A tryptophan on an exposed helix marked the middle of this binding site, with a hydrophobic patch around it and acidic side chains nearby. The target was the polymerase, beta-like protein region protein from the Patescibacteria group, possibly a single domain of it, and the binder was a helical minibinder of 73 residues.

Target sequence: MSKIKQEKLNKMKKRVKRYIEILVEDGFPVTQAYIFGSYARGDFKKYSDIDVCIVSPKLRRNWNKNEAYLWRKTLAVDHTIEPIGYSPEGFKQDFILGREIRKNGIRIV

Starting binder: MSRRERIAYILAEIFGDLKESGEMSPEASEKAERMFRELEEALEKGDPAGFRRLKRELREFFAQFYADEEENQ

Backbone model:
């Protein structure tokens, strides 16, 4: 990975950590979190969104409302963050995307 | 519902919240509505690059109403 891409990734990791801090401070528990997709692979482009997986017991219920909440909070931090939410059980049982994230994602929490 | 359709729904929910809060002028609301029509067109005609661009533009537009770290409140 080039020096410029590595610096971009490090900057985005800091922004993702800040996003998670804001969620937790607001009372949205986060039990696991990962960067995945192009940023985790290192093949991201100039305009690539940052795929972030958020695992939270809050996503056991009212998933539409809670996923909209996750997206709303990106607007205060970095609107290029694209969150996807899982309950802890849903994440563990997802053998397609969830497995890819667990295997190849960059663990933040 | 497809991933893009779900994203469009989420952005529409955010737009509704901003309208309800009174933080959007009528002019801003009108602009957002035009951007949503373009987003729906990109979705309908299967234009993934157009959808991605408009998703980003809408989020940039909405972000100005949530600025905590970069603008004074």
């Amino acid at each position: 990975m080039s020096k410029i891409k590595q610096e971009k990734l490090n900057k985005m990791k800091k922004r993702v950590k800040r996003y998670i801090e804001i969620l937790v401070e607001d009372g949205f528990p986060v039990t696991q979190a990962y960067i995945f997709g192009s940023y985790a692979r290192g093949d991201f482009k100039k305009y690539s969104d940052i795929d972030v997986c958020i695992v939270s017991p809050k996503l056991r219920r009212n998933w539409n409302k809670n996923e909209a909440y996750l997206w709303r909070k990106t607007l205060a931090v970095d609107h290029t963050i694209e969150p996807i939410g899982y309950s802890p059980e849903g994440f563990k049982q997802d053998f397609i995307l969830g497995r890819e994230i667990r295997k190849n994602g960059i663990r933040i929490v | 519902m497809s991933r893009r359709e779900r994203i469009a729904y989420i952005l529409a929910e955010i737009f509704g919240d901003l309208k309800e809060s009174g933080e959007m002028s009528p002019e801003a609301s009108e602009k957002a509505e035009r951007m949503f029509r373009e987003l729906e067109e990109a979705l309908e005609k299967g234009d993934p690059a157009g959808f991605r661009r408009l998703k980003r533009e809408l989020r940039e537009f909405f972000a100005q109403f949530y600025a905590d770290e970069e603008e004074n409140q």

All structures and effects on binding described here were computed with a predictive model, and none was measured.

The tryptophan was the target's Trp71. At the start, binder helix 1 laid Ile7, Ile10 and Ile14 along a target surface formed by Ala68, Trp71, Arg72 and Leu75. Binder helix 3 presented basic side chains to the target's Asp49, Glu82 and the stretch around His79. Each round was made from, and compared with, the parent sequence, meaning the best design up to that point.

Round 1 was R6Q/E60A. In helix 1, the binder's Arg6 had packed on target Trp63 and formed a salt bridge with Glu67, while Glu60 in helix 3 had rested on target His79. The pair gave a predicted gain and became the parent sequence. Gln6 only grazed Trp63, and Ala60 still met His79. Elsewhere, binder Tyr9 reached target Asn64 and binder Ala63 reached Leu75, while binder Arg56 stopped packing on Tyr47. The shorter side chains may have let the helices settle differently, but neither mutation was tested alone.

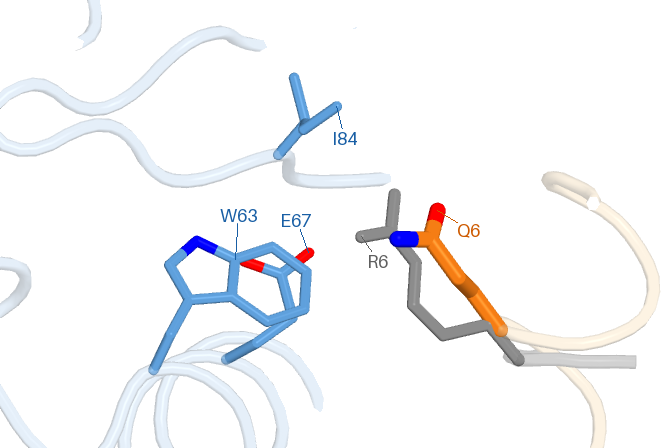
R6Q beside target Trp63, Glu67 and Ile84, with the old side chain in gray, the new one in orange and target residues in blue. In every panel, a dashed line is a polar contact in that particular model; the text follows the consensus of the predictions, so the two can differ.

Round 2 combined Y9L/A60Q, replacing the helix 1 tyrosine that touched target Asn64 and the alanine against His79. Predicted affinity was essentially unchanged, and the parent sequence stayed. Leu9 made no lasting target contact, and Gln60 packed on His79 as alanine and glutamate had. Neither position seemed very selective in this pose.

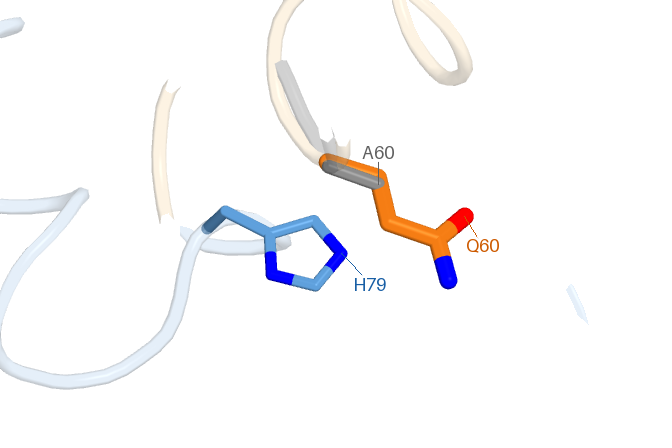
A60Q next to target His79.

Round 3 tried R59Y/A63W in helix 3. The binder's Arg59 had lain against target Trp71 and His79 and donated hydrogen bonds to the backbone of His79 and Ile81, and Ala63 had touched Leu75. The result was a large predicted loss, with no reliable placement of the binder. Tyrosine cannot reproduce arginine's fan of hydrogen-bond donors, and tryptophan may have crowded Leu75, though this pair could not separate those effects.

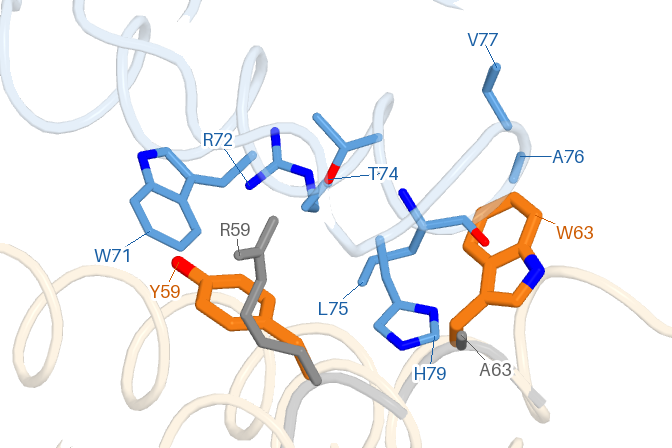
R59Y/A63W laid onto the earlier pose, near target Trp71, Thr74, Leu75 and His79.

In round 4, the mutations were R3K/K55H. In the parent sequence, Arg3 at the start of helix 1 paired with target Glu67, hydrogen-bonded to the Pro83 backbone and packed on Ile84. Lys55 in helix 3 bridged target Asp49 and Glu82. Predicted affinity fell sharply, and the model found no convincing pose. Lysine has fewer donors than arginine, and histidine is short and mostly uncharged, so either change could have loosened the hold on these acids.

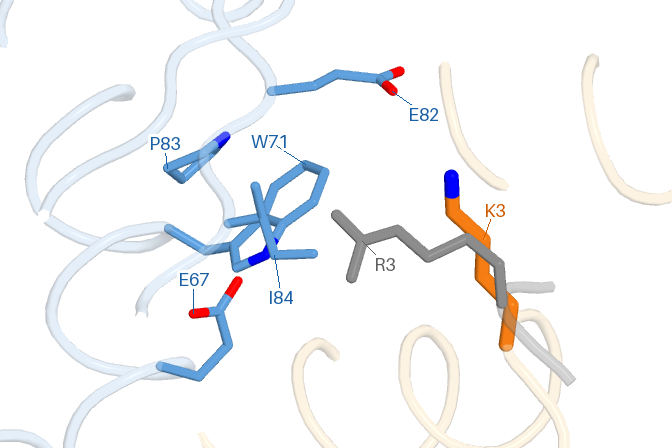
R3K among target Glu67, Trp71, Glu82, Pro83 and Ile84.

Round 5 made the single mutation L11E, at a helix 1 leucine that only brushed target Trp71. A large predicted loss followed, and the binder could no longer be docked with confidence. Leu11's slight contact seemed too little to explain this. More likely, a carboxylate was poorly tolerated among the hydrophobic side chains of that helix face.

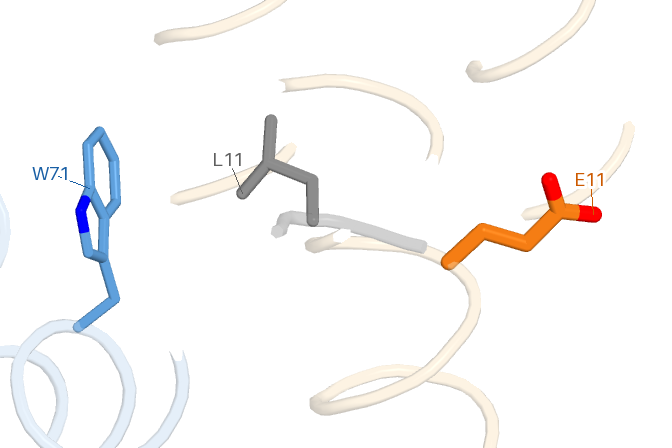
L11E laid onto the earlier pose, beside target Trp71.

Round 6 tested R59Y alone, replacing the arginine that packed on target Trp71 and His79 and bonded to the neighboring backbone. Predicted affinity dropped steeply, again without a dependable pose. This mutation was therefore enough to account for round 3. An aromatic ring apparently could not stand in for a flexible, charged side chain that both lay on the tryptophan and reached the backbone carbonyls.

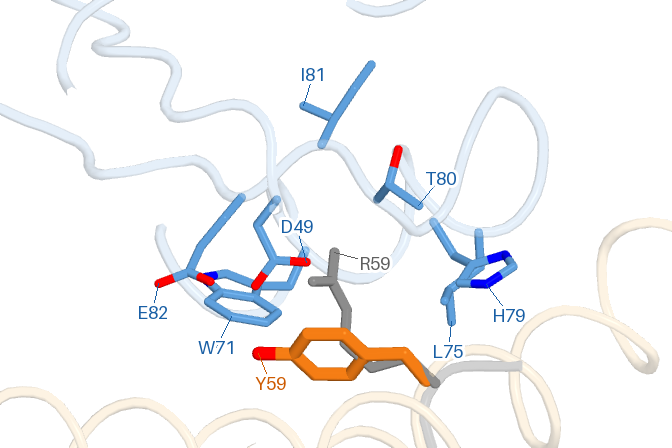
R59Y laid onto the earlier pose, with target Trp71, His79, Ile81 and Glu82.

Round 7 introduced R3N/D17E in helix 1. Binder Arg3 had engaged target Glu67, Pro83 and Ile84, and binder Asp17 had formed a salt bridge with Arg72. This brought a large predicted loss. Asn3 made no persistent target contact, whereas Glu17 kept the bridge and also packed on Arg72, and binder Arg59 gained a bridge to Glu82. The missing Arg3 contacts were the likelier cause, although the mutations were not separated.

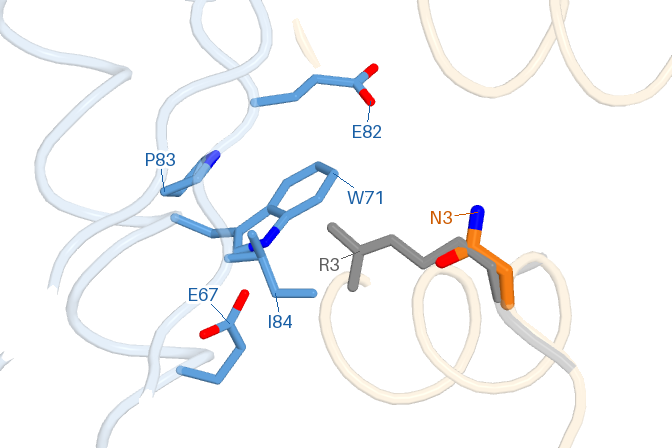
R3N with target Glu67, Trp71, Glu82, Pro83 and Ile84.

Round 8 paired K55N/Y66D. The binder's Lys55 had bridged target Asp49 and Glu82, and Tyr66, in the loop after helix 3, had packed on Leu75. Predicted affinity fell a long way, and the binder's position became uncertain. Removing a positive charge beside acids and putting a negative one beside a leucine were both plausible causes.

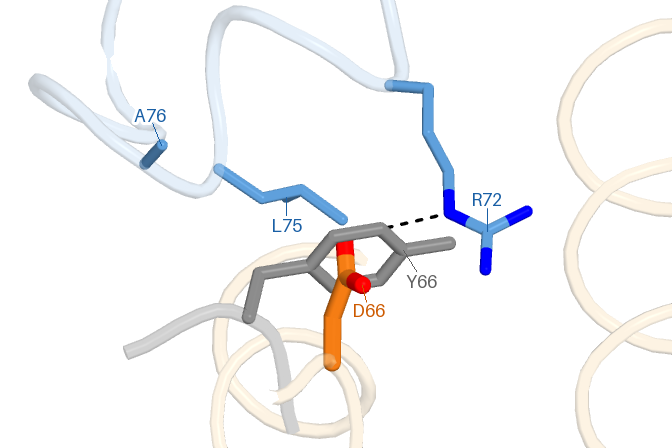
Y66D near target Arg72, Leu75 and Ala76.

Round 9 was R59Y/Y66F, altering the binder arginine at target Trp71 and His79 and the tyrosine on Leu75. The predicted loss was large, and no trustworthy complex emerged. Since R59Y had done the same alone, the round said little about phenylalanine at position 66, except that it offered no rescue.

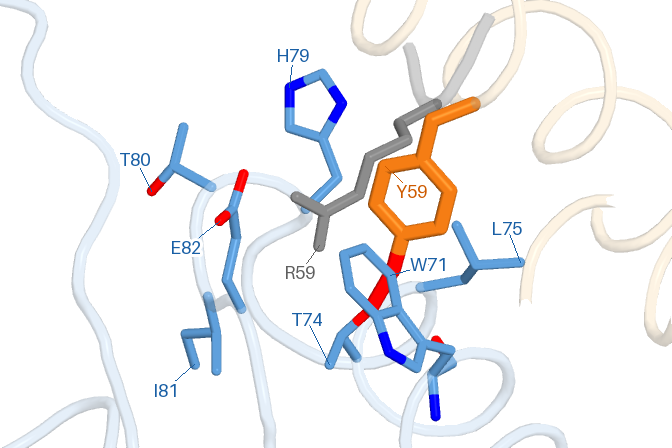
R59Y with target Trp71, Thr74, His79 and Ile81.

Round 10 made I10L, at a helix 1 isoleucine packed against target Glu67, Ala68 and Trp71. Predicted affinity fell. Leu10 touched the same residues, and binder Arg56 regained its packing on Tyr47, so the contacts did not explain the decline. Isoleucine's branching close to the backbone may simply have fitted this surface better.

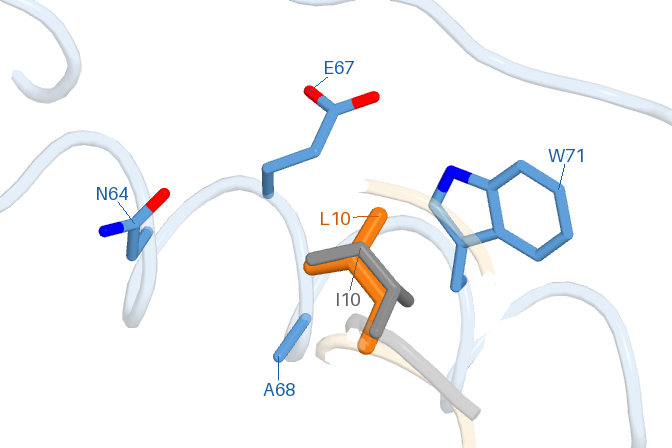
I10L against target Asn64, Glu67, Ala68 and Trp71.

Round 11 tried D17A/K55A, at the binder aspartate paired with target Arg72 and the lysine paired with Asp49 and Glu82. The outcome was a predicted loss, though milder than in the earlier rounds involving Lys55. Neither alanine held a target contact. Binder Arg59 took up a bridge with Asp49 but lost its bond to the Ile81 backbone, and Arg56 packed on Tyr47 and Thr80. These neighboring arginines may have partly covered for the lysine.

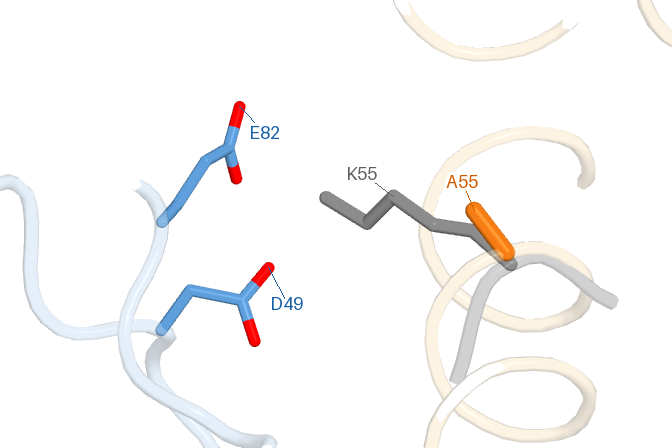
K55A opposite target Asp49 and Glu82.

Round 12 made D17Y alone, replacing the helix 1 aspartate that bridged to target Arg72. Predicted affinity rose, and this variant became the parent sequence. The pose shifted, with Tyr17 packing on target Asn64, Lys65 and Ala68. At the other end of the helix, binder Arg3 left Glu67, Pro83 and Ile84 to pack on Phe36 and Asp51, forming a salt bridge with the latter. A broad ring over the target helix, together with this new seat for Arg3, probably outweighed an exposed salt bridge.

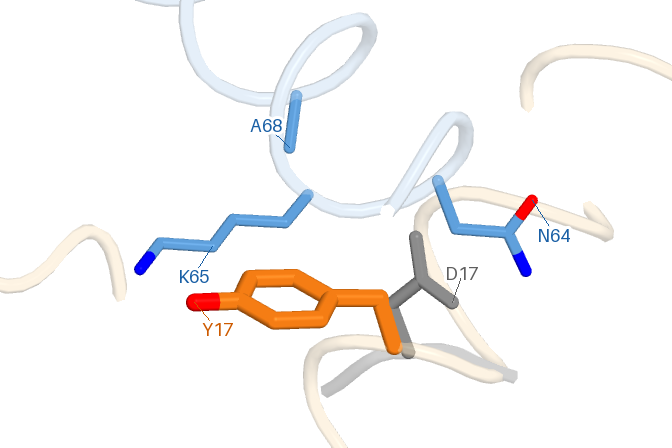
D17Y with target Asn64, Lys65 and Ala68, the old binder laid onto the new pose.

Round 13 combined Y9F/G16K in helix 1. In the shifted pose, neither Tyr9 nor Gly16 was in regular contact with the target. The pair produced a predicted gain and was carried forward as the parent sequence. Phe9 packed on target Trp63, and Lys16 lightly touched Asn64. The aromatic contact may have helped, as may replacing glycine with a residue that favors helices, but their shares were unknown.

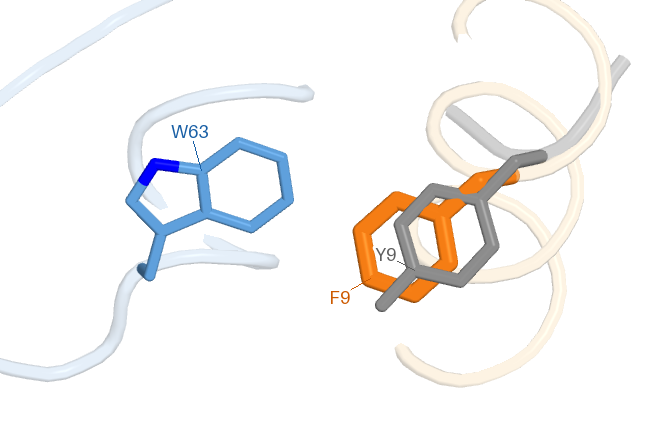
Y9F beside target Trp63.

Round 14 tested F15Y/L18A, at helix 1 positions with no stable target contact. Predicted affinity fell heavily. The new residues also stayed off the target, and binder Tyr17 lost its packing on Ala68. An indirect effect, through the binder's own hydrophobic packing, seemed likely.

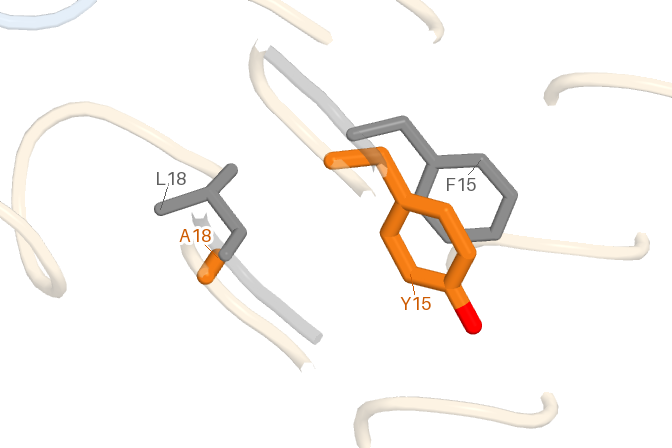
F15Y/L18A, with no target residue close enough to be drawn.

Round 15 was L54V/Y66L. Binder Leu54 in helix 3 made no sustained target contact, while Tyr66 by then lay on target Arg72. This gave a predicted loss. Val54 remained off the target, and Leu66 packed on Ala68 as well as Arg72, so the contacts offered no clear explanation. Valine's poorer fit in helices, or the removal of a ring from beside the arginine, could have been responsible.

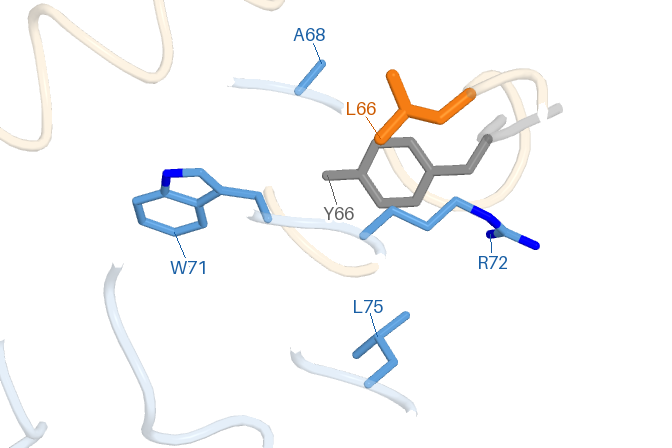
Y66L near target Ala68, Trp71, Arg72 and Leu75.

Round 16 isolated L18A, at the helix 1 leucine that lay clear of the target. A large predicted loss resulted, enough to account for round 14. Ala18 made no contact either, and distant binder Arg52 came off target Tyr47. Leu18 probably supported the fold that held the contacting residues in place.

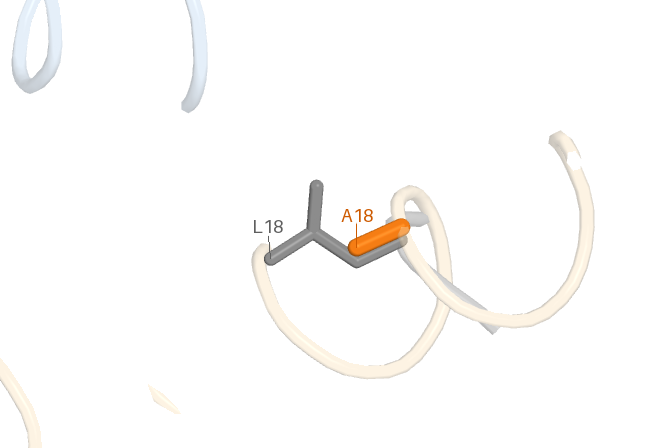
L18A, with no target residue within drawing range.

Round 17 made E69N in the binder's C-terminal loop, where the glutamate had just grazed target Arg72. Predicted affinity declined. Asn69 had no consistent contact, and binder Arg52 again left Tyr47. A loose attraction between the glutamate and Arg72 may have mattered, though the structural evidence was thin.

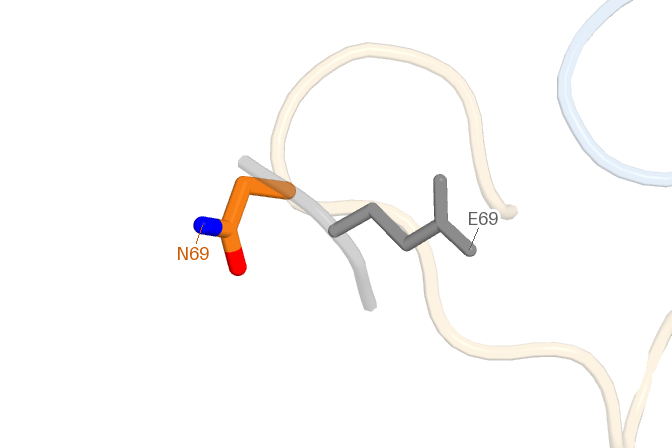
E69N with the old binder laid onto the new pose and no target residue close enough to be drawn.

Round 18 combined L18A/N72S, in helix 1 and the binder's tail, where neither residue had kept contact with the target. The predicted loss was large. Neither replacement engaged the target, and the contact between binder Arg52 and Tyr47 was lost. This resembled L18A alone, leaving the effect of N72S unresolved.

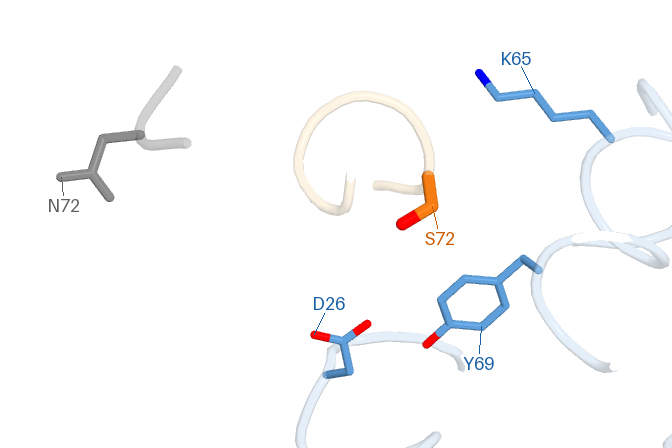
N72S with target Asp26, Lys65 and Tyr69, the old binder laid onto the new pose.

The best design overall came from round 13 and carried R6Q/Y9F/G16K/D17Y/E60A. It showed a large predicted gain over the start, with a confidently modelled interface.

Final binder: MSRREQIAFILAEIFKYLKESGEMSPEASEKAERMFRELEEALEKGDPAGFRRLKRELRAFFAQFYADEEENQ

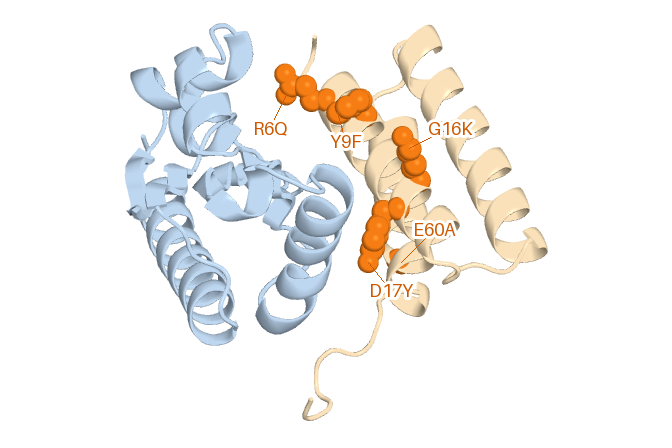
The final complex, with the target in pale blue, the binder in pale orange and side chains that differ from the start as orange spheres.

The predictions favored a binder that surrounded target Trp71 with hydrophobic side chains from helix 1, namely Ile7, Ile10, Leu11 and Ile14, with isoleucine preferred to leucine at position 10. They also favored aromatic residues along the same target helix: Tyr17 over Asn64, Lys65 and Ala68 and, less certainly, Phe9 on Trp63. Binder Arg59 was the best-supported polar anchor, lying on Trp71 and His79 and hydrogen-bonding to Thr74 and the backbone of His79 and Ile81. Positive charge suited the target's acids, with Arg3 at Asp51, Lys55 at Asp49 and Glu82, and Arg56 at Asp49, although Arg3 and Lys55 were only changed alongside other residues and Arg56 was never varied. Near target Arg72, the predictions supported keeping Glu69 and, more tentatively, Tyr66. The changes they most clearly disfavored were tyrosine at binder position 59, an acid at position 11, and trimming Leu18 to alanine, even though that leucine lay away from the target.